The binder covers a largely nonpolar surface of the chemotaxis protein CheW from Pseudomonadaceae. This surface combines a loop rich in methionine and proline, neighbouring strands and a helix near the C-terminus.

Target sequence: MNPAVASVLEPGAQSSGDSEPSQFLTFTSSRETYAIDTLCVREIIEYGQVTQVPMMPDFIRGVINLRGAVVPVIDLQARFSRGITRPGSRTCIVILEVLQDGDSQVLGIVVDSVSEVIEIDLADIKPAPVIGNRIRGDFIRGMVRVRGEFLTLLQVDQVLCVSEIAGQLH

Starting sequence of the 81-residue minibinder: QKKSAEDKIAIIVLFILLRLYEFFAENDVSEEEFKEELKKMLKKFKKTFFDSAFAAIFSKLFRFFVPMFRRARRRRRRRRR

At the outset, binder helix 1 runs across target Pro57, Phe59, Val70, Pro72 and Ile165, while helix 3 lies against target Val53 to Met56. Helix 2 contributes a salt bridge to target Asp103. All structures and outcomes here come from computation, with no experimental test. Mutations are always in the binder, and each variant is compared with the template, the best design up to that point.

## Variant 1: p.Lys47Glu

With p.Lys47Glu, predicted affinity is lower. Neither side chain at this loop position has a lasting contact with CheW. Binder Arg75 loses its hydrogen bond to the backbone of target Gly68, while helix 3 gains contacts with target Thr51 and Val63. The charge reversal may act indirectly, but the contacts do not establish how.

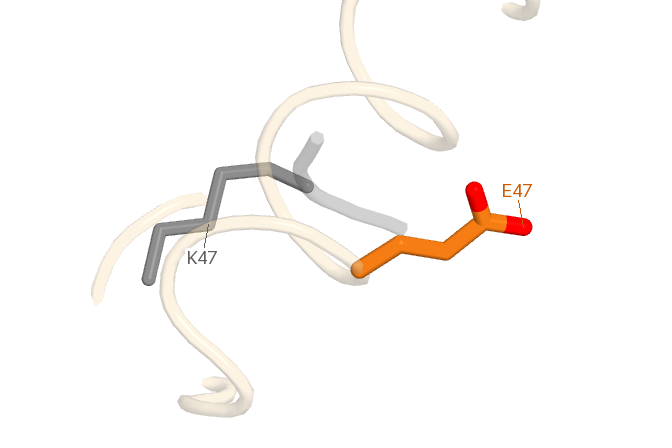
The p.Lys47Glu site, with the old side chain in gray and the new in orange; target residues, blue in these close-ups, are too distant to appear. Throughout, dashed lines are the polar contacts of just the one model drawn; the text counts only contacts that most of the models share.

## Variant 2: p.Lys44Leu

The mutation p.Lys44Leu leaves computed binding essentially unchanged. Leucine cannot keep the salt bridge from binder Lys44 to target Asp103, and it finds no other partner. The bridge appears dispensable here, although new helix 3 contacts with target Val63 and Val70 may offset its loss. The starting design remains the template.

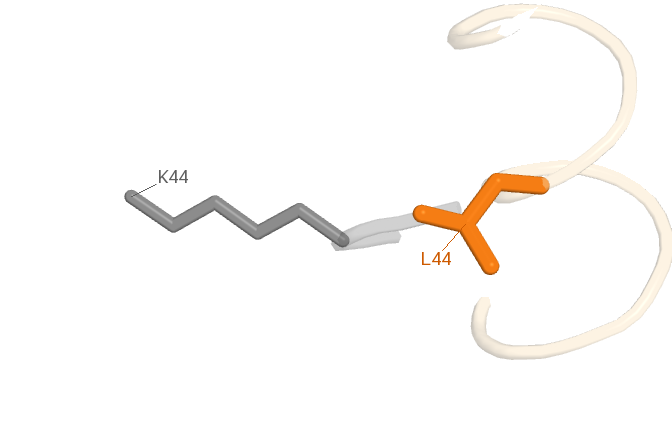
The p.Lys44Leu site, with no target residue near enough to show.

## Variant 3: p.Phe64Leu

The p.Phe64Leu variant comes out behind in the prediction. In helix 3, phenylalanine spans target Val53 and Pro54, whereas leucine reaches only Val53. Binder Ile11 and Leu61 also lose touch with target Phe59 and Met56, respectively. A broad aromatic ring probably covers this loop better than a smaller aliphatic group.

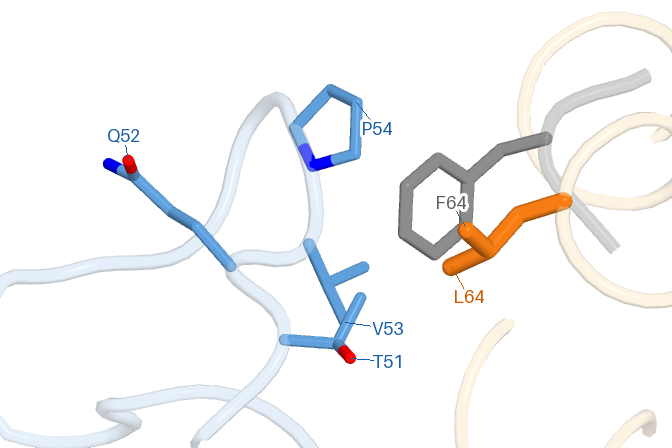
The p.Phe64Leu mutation beside target Thr51, Gln52, Val53 and Pro54.

## Variant 4: p.Lys8Ala and p.Phe15Met

Computed binding goes down when p.Lys8Ala and p.Phe15Met are combined in helix 1. Binder Lys8 only grazes target Ala166 and Leu169, and alanine settles against Ala166. Methionine keeps the phenylalanine's contacts with target Pro72 and Val162 but gives up Gln105 and Leu107. This variant alone cannot apportion the decline between the mutations.

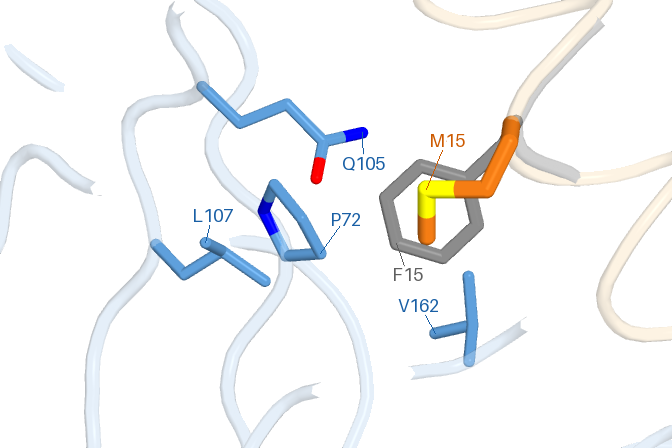
The p.Phe15Met mutation with target Pro72, Gln105, Leu107 and Val162.

## Variant 5: p.Lys60Ile

Predicted affinity is much lower with p.Lys60Ile. In the template, this helix 3 lysine rests against target Met55; the variant has no reliably modelled binding position. Lysine can offer its flexible hydrocarbon stem to methionine while keeping its charge in water, an arrangement that the shorter, branched isoleucine may be unable to match.

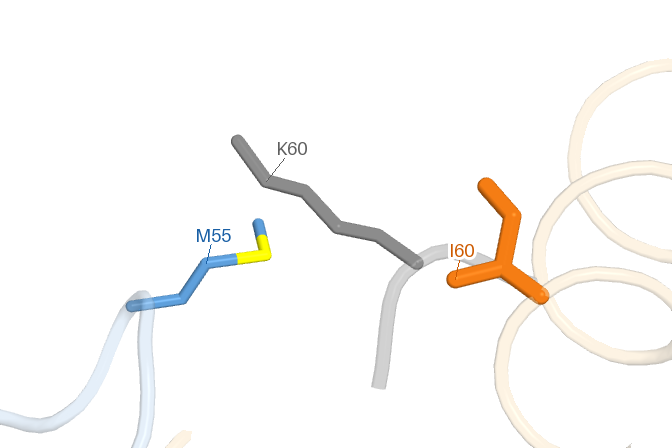
The p.Lys60Ile variant superimposed on the template complex near target Met55.

## Variant 6: p.Arg19Gln and p.Phe64Ile

Together, p.Arg19Gln and p.Phe64Ile come out far behind in the prediction. The variant cannot be placed on CheW with confidence. In the template, binder Arg19 skims target Asp103 to Gln105, and Phe64 covers target Val53 and Pro54. Losing the ring is a plausible cause, given variant 3, but removing the arginine's charge may also contribute.

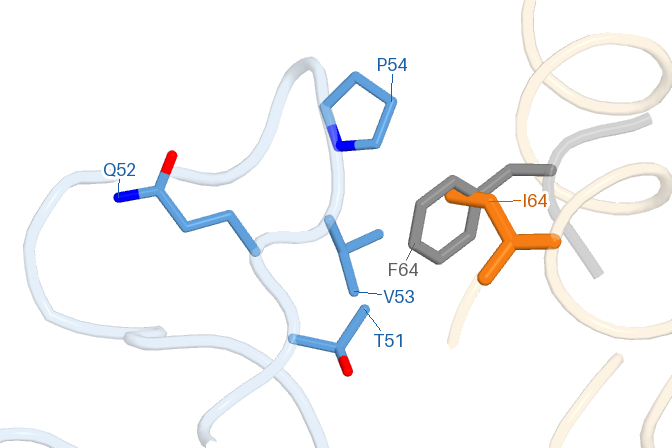
The p.Phe64Ile mutation alongside target Thr51 to Pro54.

## Variant 7: p.Asp7Val and p.Ile11Lys

The pair p.Asp7Val and p.Ile11Lys sends computed binding sharply down. Binder Asp7 originally touches target Pro57, and Ile11 sits among target Pro57, Phe59 and Ile165. No dependable complex emerges for the variant. Placing a charge in that nonpolar cluster is likely to be costly, though the lysine is not tested separately.

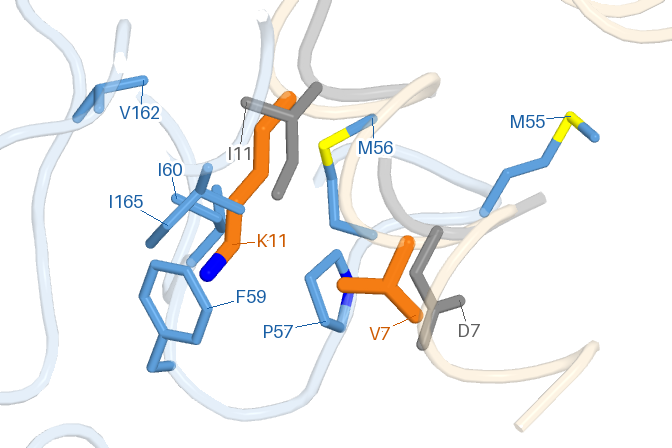
The p.Asp7Val and p.Ile11Lys mutations overlaid on the template complex, near target residues including Pro57, Phe59 and Ile165.

## Variant 8: p.Phe15Met

On its own, p.Phe15Met gives a higher predicted affinity. Methionine trades the ring's contacts with target Pro72, Gln105, Leu107 and Val162 for one with Ile165. Binder Ile12 also reaches that isoleucine, and binder Phe45 meets target Leu169. The flexible side chain may let the binder sit better against the target's C-terminal region. By comparison, the decline in variant 4 points to p.Lys8Ala in that background. This variant becomes the template, and Met15 is carried forward.

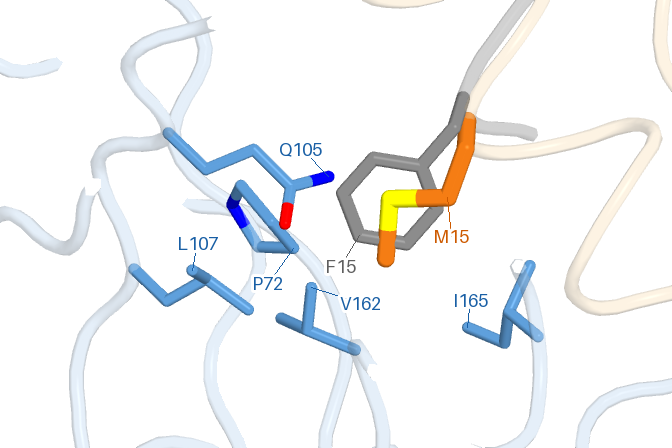
The p.Phe15Met mutation among target Pro72, Gln105, Leu107, Val162 and Ile165.

## Variant 9: p.Asp7Met

Introducing p.Asp7Met lowers predicted affinity. Methionine adds target Met56 to the aspartate's contact with Pro57, but the binder shifts. Despite some gains elsewhere, binder Ile11, Ile12 and Phe45 lose target Phe59, Ile165 and Leu169, respectively. The extra local contact seems not to repay that displacement.

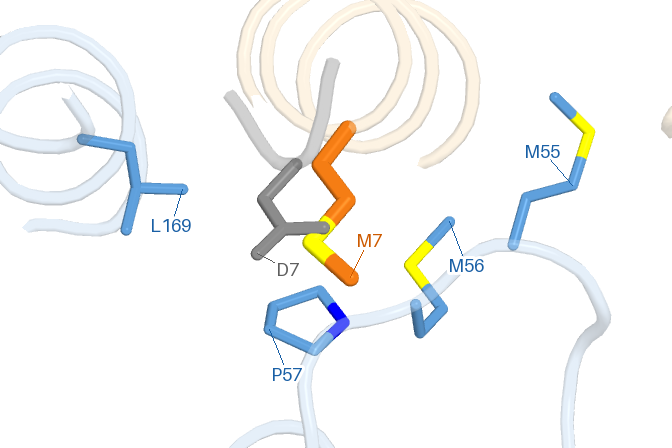
The p.Asp7Met mutation with target Met55, Met56, Pro57 and Leu169.

## Variant 10: p.Arg76Ile

For p.Arg76Ile, computed binding goes down. Neither residue at this helix 3 position engages CheW persistently, and binder Ile12 and Phe49 actually gain contacts with target Leu169. The contacts leave the result unexplained.

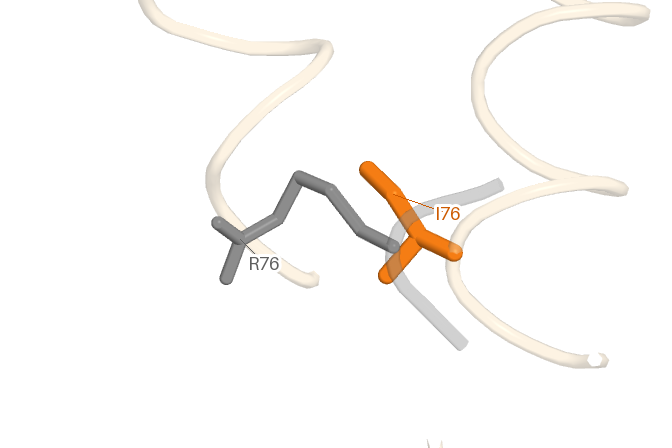
The p.Arg76Ile site, with no target residue within drawing range.

## Variant 11: p.Phe65His

The mutation p.Phe65His puts the design far behind in the prediction. Binder Phe65, in helix 3, touches target Val53 in the template, while the variant's placement is uncertain. Histidine keeps a ring but is smaller and more polar, which may suit neither this nonpolar patch nor the binder's own core.

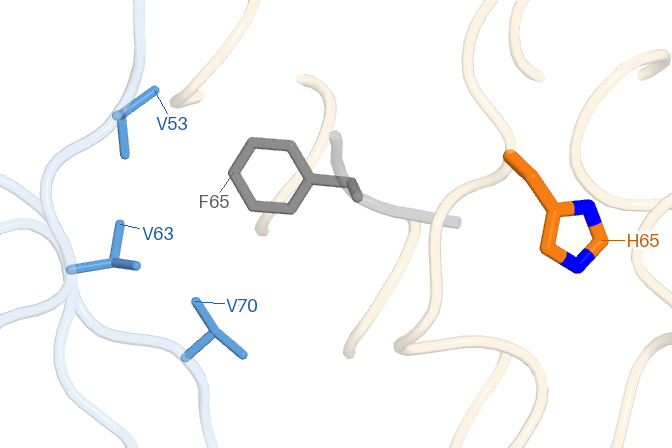
The p.Phe65His variant superimposed on the template complex, with target Val53, Val63 and Val70.

## Variant 12: p.Phe45Ile and p.Ile57Leu

With p.Phe45Ile and p.Ile57Leu, predicted affinity is far lower. The original binder residues, Phe45 in a loop and Ile57 in helix 3, contact target Leu169 and Met55, respectively. The variant yields no trustworthy bound arrangement. Both replacements remain nonpolar, suggesting that shape matters at one or both sites.

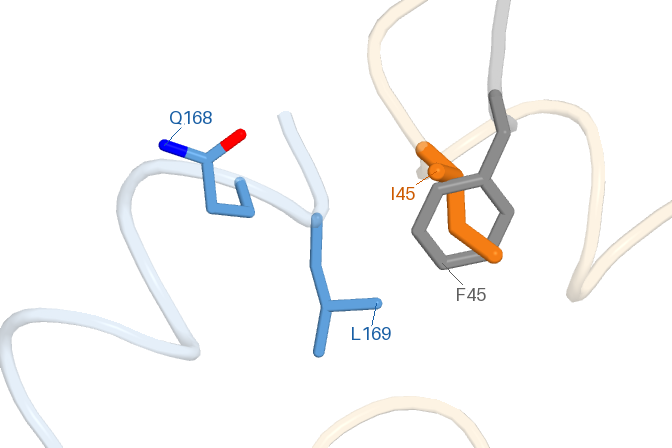
The p.Phe45Ile mutation near target Gln168 and Leu169.

## Variant 13: p.Lys8Met and p.Leu18Ile

Combining p.Lys8Met and p.Leu18Ile brings the design out ahead in the prediction. Binder position 8 exchanges target Gln168 for Glu164, while Ile18 preserves the leucine's contacts with target Val70 and Pro72. Elsewhere, binder Ile11 reaches target Ile60, binder Lys46 meets target Gln168, and binder Arg19 forms a hydrogen bond to the backbone of target Ser104. Binder Phe65 loses target Val53. A subtle reseating of helix 1 could explain the gain, but neither mutation can be credited alone. Both pass into the new template.

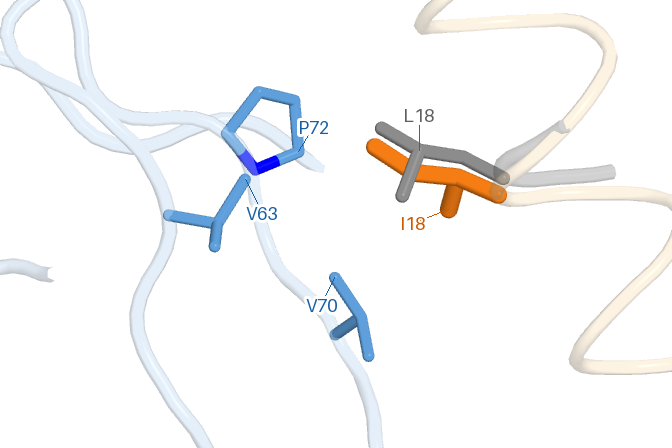
The p.Leu18Ile mutation beside target Val63, Val70 and Pro72.

## Variant 14: p.Met8Ala and p.Glu22Asn

Computed binding falls steeply with p.Met8Ala and p.Glu22Asn. Alanine loses the methionine's contact with target Glu164 and merely brushes Ile165. Whereas binder Glu22 hardly reaches target Val70, asparagine touches Ala69 and Val70 and hydrogen bonds to the latter's backbone. However, binder Lys43 and Lys44 lose their backbone hydrogen bonds to target His170. The local gain may come at the expense of the fit along the target's tail.

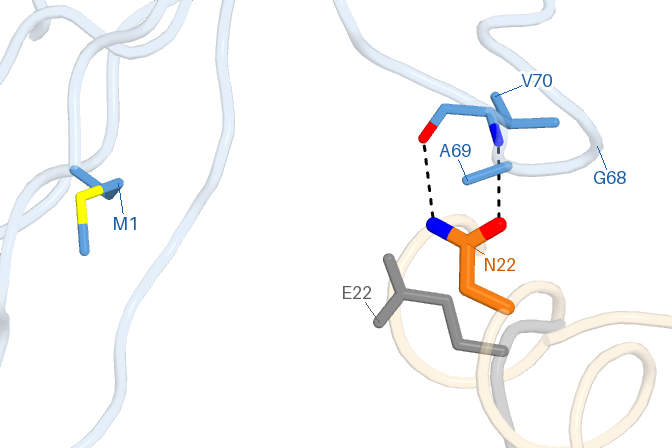
The p.Glu22Asn mutation with target Met1, Gly68, Ala69 and Val70.

## Variant 15: p.Ala5Arg and p.Met8Ala

Predicted affinity is about the same after p.Ala5Arg and p.Met8Ala. Binder position 5 stays clear of CheW, and Ala8 retains the contact with target Glu164. Methionine therefore seems unnecessary in this background. That casts suspicion on p.Glu22Asn in variant 14, although compensation by Arg5 cannot be excluded. The template is kept.

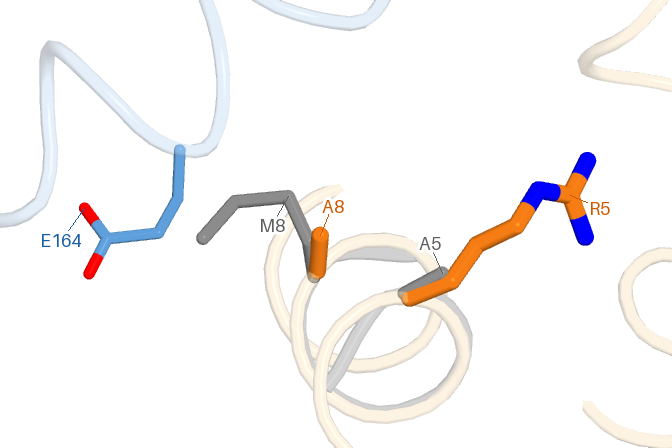
The p.Ala5Arg and p.Met8Ala mutations, shown with target Glu164.

## Resulting design

The best design is variant 13, carrying p.Lys8Met, p.Phe15Met and p.Leu18Ile. Its predicted affinity is much higher than that of the starting design, and its interface is modelled with confidence.

Final sequence: QKKSAEDMIAIIVLMILIRLYEFFAENDVSEEEFKEELKKMLKKFKKTFFDSAFAAIFSKLFRFFVPMFRRARRRRRRRRR

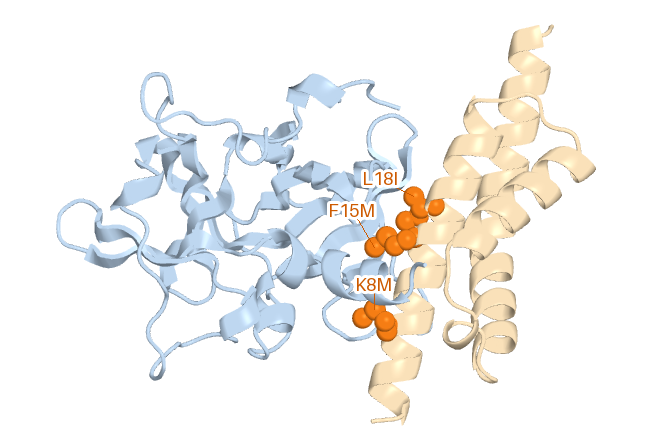
The final complex, with CheW in pale blue, the binder in pale orange and the side chains that differ from the start as orange spheres.

## What the predictions favor on CheW

The predictions favor closely fitted nonpolar side chains along binder helices 1 and 3. In helix 1, Ile11 lies against target Pro57, Phe59 and Ile60, and Ile18 covers target Val70 and Pro72. Flexible methionine is preferred to phenylalanine at binder position 15, which finally rests on target Pro72. In helix 3, the preferred residues are aromatic Phe64 over target Val53 and Pro54, Lys60 beside target Met55, and phenylalanine over histidine at position 65.

Binder residues 43 to 46 hold the target's tail through backbone hydrogen bonds and nonpolar contact, notably from Phe45. Binder Phe45 and Ile57 are best retained, though they are tested only together. Position 8 is more permissive, depending on its background, and the Lys44 salt bridge is dispensable in the starting design.

The models argue against shrinking binder Phe64, making position 65 polar and replacing Lys60 with isoleucine. With less certainty, they also disfavor a charge at position 11 and asparagine at 22. Binder Lys47 and Arg76 should not be assumed free to change simply because they miss the target. An added contact, as with binder Met7, can accompany weaker predicted binding when the rest of the interface moves.